Side-chain changes in a minibinder against a Halothiobacillus protein

The starting design was an 89-residue, three-helix minibinder modelled against the NADH:ubiquinone oxidoreductase intermediate-associated protein 30 domain-containing protein from Halothiobacillus. Its helices lay mostly against target loops, while the loop after its first helix reached the target's strands. All structures and outcomes here were computed, not measured, with each effect judged by comparing predicted interfaces.

Target sequence: MKDLTASLMHTPLFRADDPQTANRWRTADDRVMGGESVAHMAWENQNGKNPGMEQGLCLRGRVSLANRGGFIQIKWPVTAGDLVNIDGYTGLYIHAMGNGEAYNLHLRTRWLWLPWQSYRQTFHAQPQPSYHYFPFDAFEPYKTATPFAPRQLKTIAVVAIGRAFSADVCVHEMGFYARLGDTSD

Starting design: MKTGLSLEELAEILKELEDVKFEIQELAEEYGGYNPLMERYVDEDIVDELKSPDMKIFFILVKILDKLKKIYDKIKKEYEELKEEEENE

Binder helices 1 and 3 met a target loop carrying Trp111, Trp113 and Trp116. Helix 2 touched the target's Met33, Arg68, Trp116 and Lys143, and the loop before it lay by the target's Phe71 and Arg108. Each variant was built on and compared with the working design, the best one up to that point.

L65G, in helix 3, was predicted to bind worse than the start. Leucine and glycine both only grazed target Trp113. Elsewhere, binder Gln25 lost a hydrogen bond to that residue's backbone, and binder Glu29 gained a salt bridge to target Lys154. Glycine's tendency to destabilize helices may explain the cost.

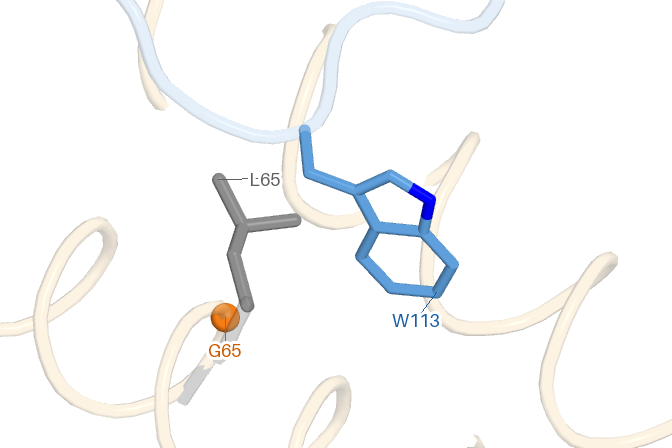
L65G beside target Trp113, with the old side chain in gray, the new one in orange and target residues in blue. Each close-up shows one of several predicted models, with close polar atoms joined by dashes; the discussion ignores those that don't recur across predictions.

E18M, in helix 1, was favored by the calculation and joined the working design. Both side chains rested against target Trp111, but uncharged methionine probably suits an indole ring better. Farther away, binder Tyr41 gained a hydrogen bond to the backbone of target Asn67, and binder Phe58 reached target Met33.

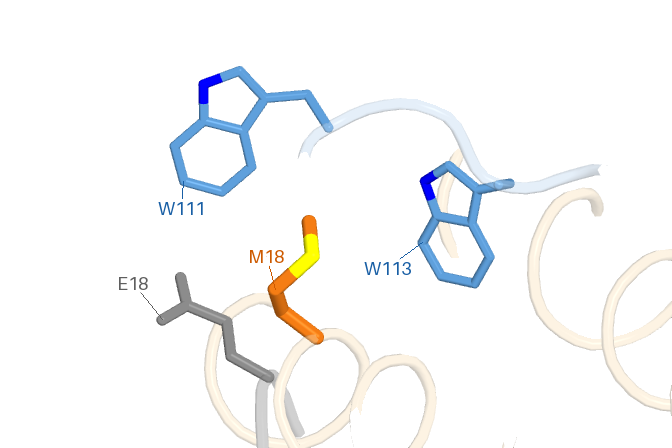
E18M with target Trp111 and Trp113.

F58Y and K69L, made together in helix 3, raised predicted affinity, and both were kept. Binder Tyr58 retained the phenylalanine's contact with target Met33 but not with Pro115. Binder Leu69 touched target Leu114 as well as Trp113, which the lysine had already reached. Leucine plausibly fits that nonpolar patch, though neither mutation can be credited alone.

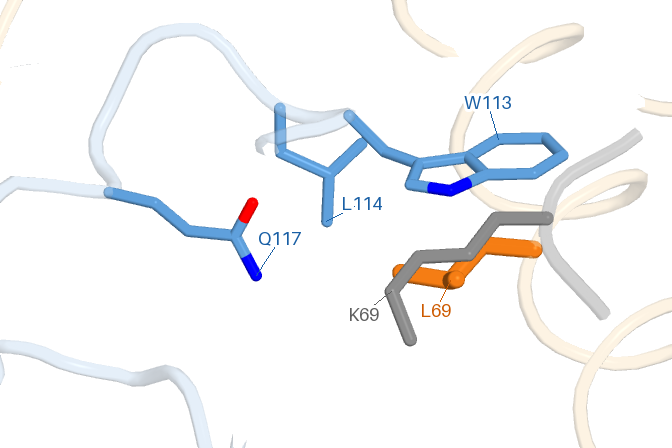
K69L with target Trp113, Leu114 and Gln117.

Y34K, in the loop after helix 1, was strongly disfavored by the calculation. The tyrosine had hydrogen-bonded to target His106 and nestled among Gln73, Arg108, Pro115, Trp116 and Ser118. Lysine found no lasting partner, the binder shifted, and helix 2 lost contacts with target Asn67, Arg68 and Gly69. Repulsion from the target's Arg108 and nearby Lys75 is a likely cause.

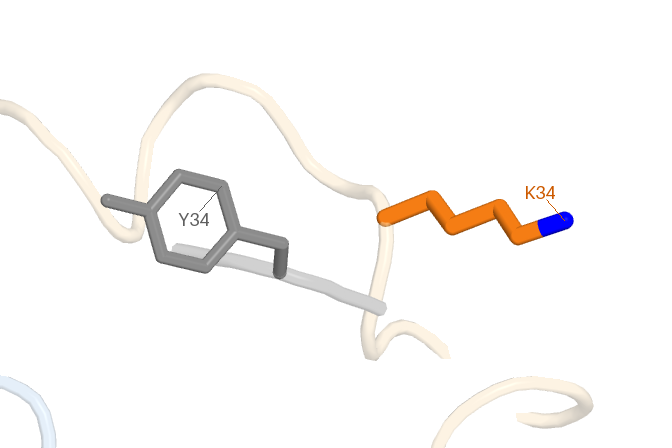
Y34K, with the old binder laid onto the new pose and no target residue near enough to draw.

With V62M, in helix 3, predicted affinity was much lower. Valine had touched target Pro115 and Trp116, whereas methionine reached only Pro115. Binder Tyr34 also lost Trp116, and binder Leu50 lost target Met33. The longer side chain may fit poorly in a space suited to compact valine.

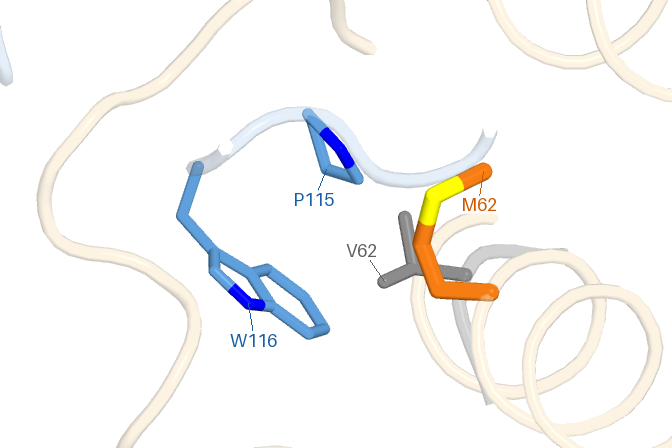
V62M with target Pro115 and Trp116.

Y34F was computed to be unfavorable. The ring stayed against target Gln73, Arg108 and Pro115, but removing the hydroxyl removed the hydrogen bond to His106, and contacts with Trp116 and Ser118 went too. This suggests that the tyrosine's polar tip contributed something the ring alone could not.

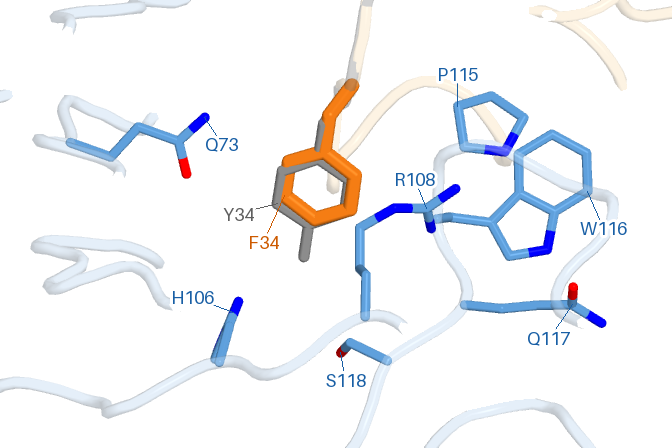
Y34F among target Gln73, His106, Arg108, Pro115, Trp116 and Ser118.

The variant pairing E39M in helix 2 with Y72M in helix 3 was predicted to bind far worse. Binder Glu39 had formed a salt bridge with target Lys143 and touched Trp116, while binder Tyr72 had leaned on target Trp113. The variant could not be placed reliably, so its contacts are unknown. Losing the charge, the ring or both could be responsible.

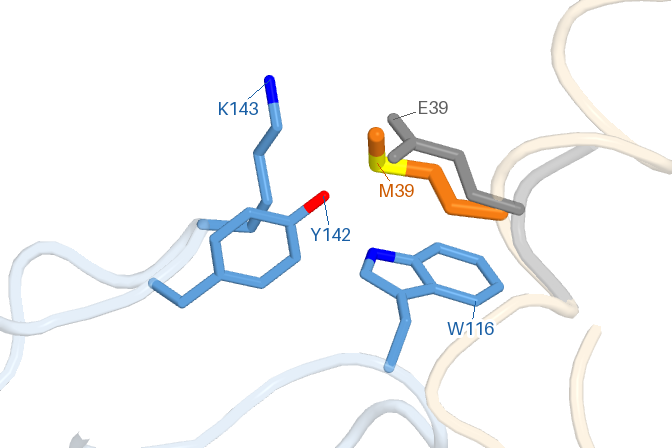
E39M with target Trp116, Tyr142 and Lys143.

Y41E with L68W also gave much lower predicted affinity. Binder Tyr41, in helix 2, had hydrogen-bonded to the backbone of target Met33 and Asn67 and lain against Met33 and Arg68. Binder Leu68, in helix 3, had only brushed target Trp113. No trustworthy arrangement emerged for this complex, and the loss of tyrosine cannot be separated from the addition of bulky tryptophan.

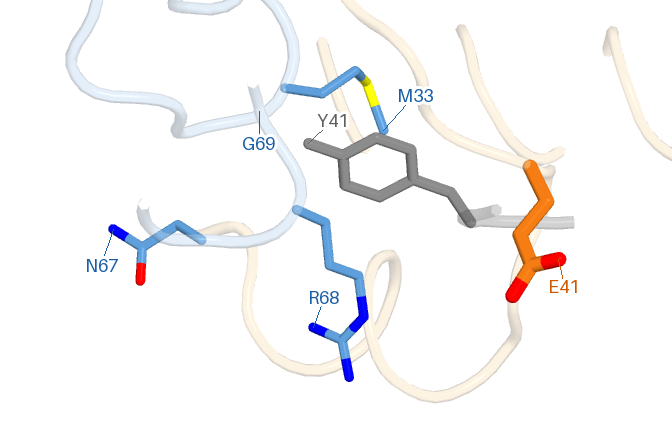
Y41E laid onto the earlier design's pose, with target Met33, Asn67, Arg68 and Gly69.

The calculation disfavored Y41R. Arginine preserved both interactions with target Met33 but gave up the hydrogen bond to Asn67 and the contact with Arg68. An aromatic ring is probably a better neighbor for that target arginine than another positive charge.

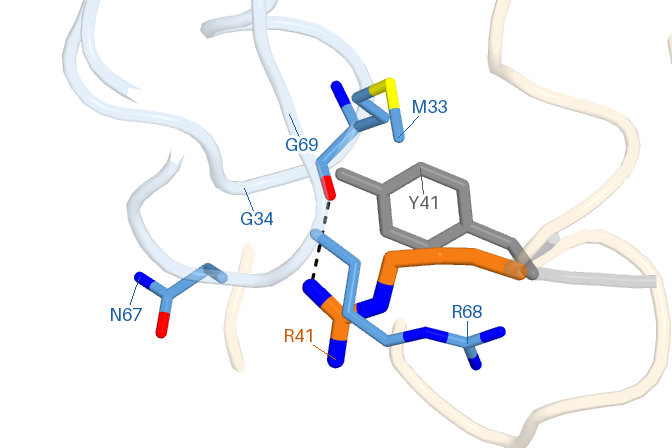
Y41R with target Met33, Gly34, Asn67, Arg68 and Gly69.

Y34D was predicted to bind better and was carried forward. Aspartate traded the tyrosine's broad packing and its bond to target His106 for salt bridges with target Lys75 and Arg108 and a hydrogen bond to Gln73. Matching this basic patch appears to matter more than covering it, which would also explain the result with lysine.

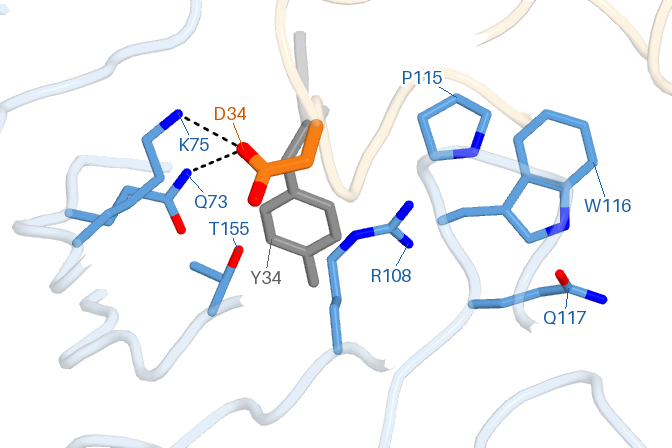
Y34D with nearby target residues including Gln73, Lys75 and Arg108.

D34L lowered predicted affinity relative to this new working design. Leucine touched target Lys75, Arg108 and Thr155, and its backbone hydrogen-bonded to Gln73, but both salt bridges were gone. Nonpolar contact apparently could not replace the charge pairing.

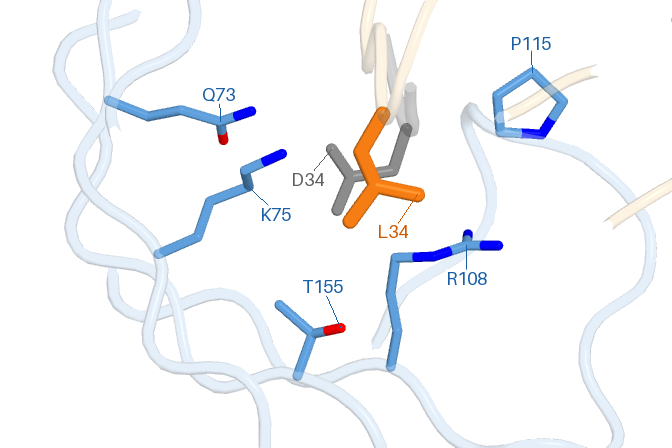
D34L with target Gln73, Lys75, Arg108, Pro115 and Thr155.

L68A left predicted affinity about the same and was not kept. Alanine, like leucine, made only glancing contact with target Trp113, so shortening the side chain seems to have removed little from the interface.

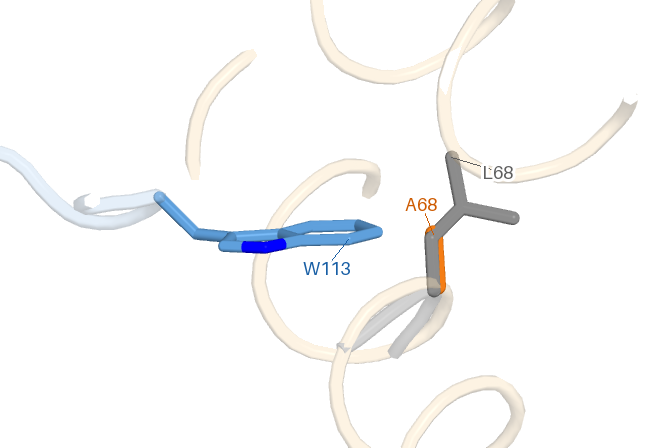
L68A beside target Trp113.

Together, K21L and E39L were computed to be highly unfavorable. In helix 1, binder Leu21 still touched target Trp113 but lacked the lysine's hydrogen bonds to the backbone of Arg110 and Leu112. Binder Leu39 stayed against target Trp116 and Lys143, without the glutamate's salt bridge to Lys143 or hydrogen bond to Tyr142. Packing along the tryptophan loop also rearranged. The lost polar bonds are a likely cause, though each mutation's share is unknown.

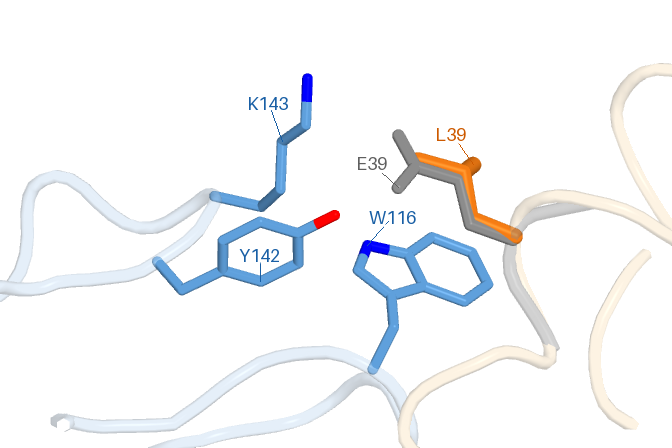
E39L with target Trp116, Tyr142 and Lys143.

M55Q, in helix 3, was roughly neutral in the calculation, and the working design retained methionine. That side chain touched target Val32 and Met33. Glutamine kept the Met33 contact and hydrogen-bonded to the Val32 backbone, perhaps an even exchange.

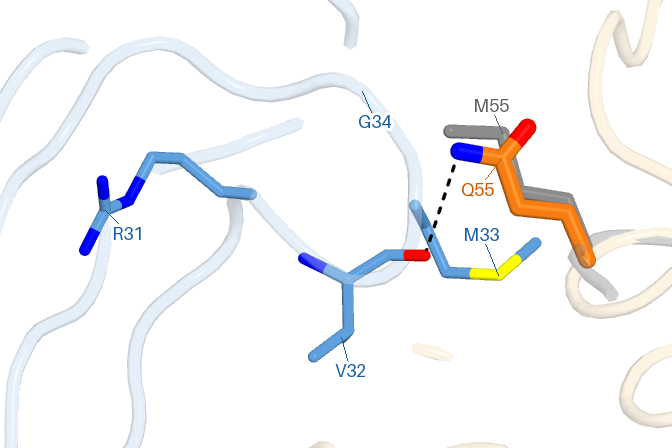
M55Q with target Arg31, Val32, Met33 and Gly34.

For N35I, in the loop after helix 1, predicted affinity was lower. Asparagine had rested on target Phe71, while isoleucine met target Val32 instead. Its neighbors gained some contacts, but binder Asp34 lost its hydrogen bond to target Gln73, and binder Pro36 lost target Ile161. The branched side chain may have changed how the loop was seated.

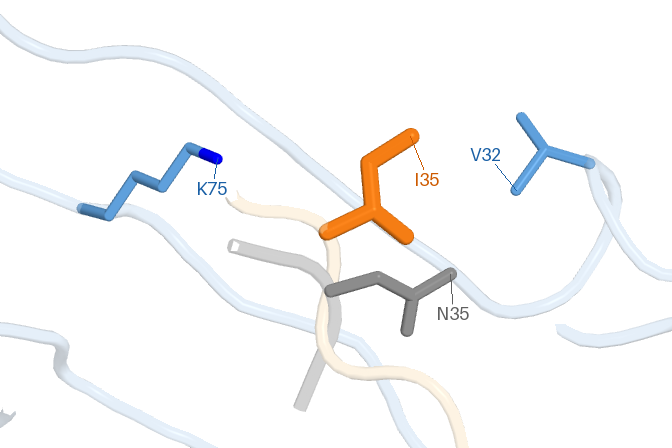
N35I, with the old binder laid onto the new pose, beside target Val32 and Lys75.

The best design overall carried E18M, Y34D, F58Y and K69L. It was predicted to bind far better than the start, with a confidently modelled interface.

Final design: MKTGLSLEELAEILKELMDVKFEIQELAEEYGGDNPLMERYVDEDIVDELKSPDMKIYFILVKILDKLLKIYDKIKKEYEELKEEEENE

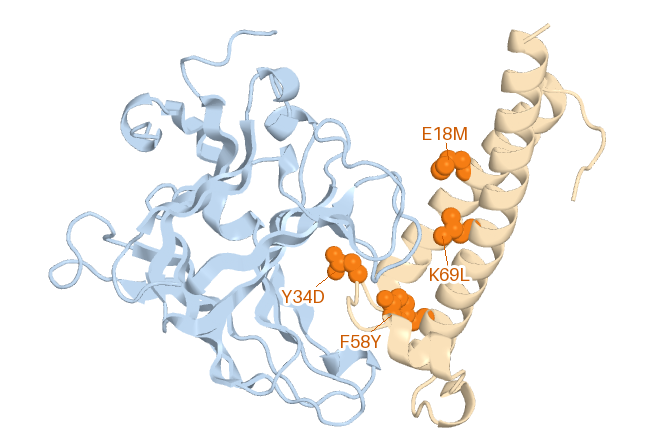
The final complex, with the target in pale blue, the binder in pale orange and side chains that differ from the start as orange spheres.

Against this target, the predictions favored nonpolar contact along the tryptophan loop: methionine at binder position 18, compact valine at 62, and leucine at 69, which was tested only alongside tyrosine at 58. Elsewhere they favored specific polar partners, with aspartate at 34 facing target Lys75 and Arg108, asparagine at 35 by target Phe71, and tyrosine at 41 between target Met33 and Arg68. Binder Lys21, Glu39 and Tyr72 also looked worth preserving, although that evidence came from paired mutations.

The calculation tolerated glutamine at binder position 55 and alanine at 68. It argued against a positive or purely nonpolar side chain at 34, isoleucine at 35, arginine at 41, the longer methionine at 62 and glycine within the helix at 65.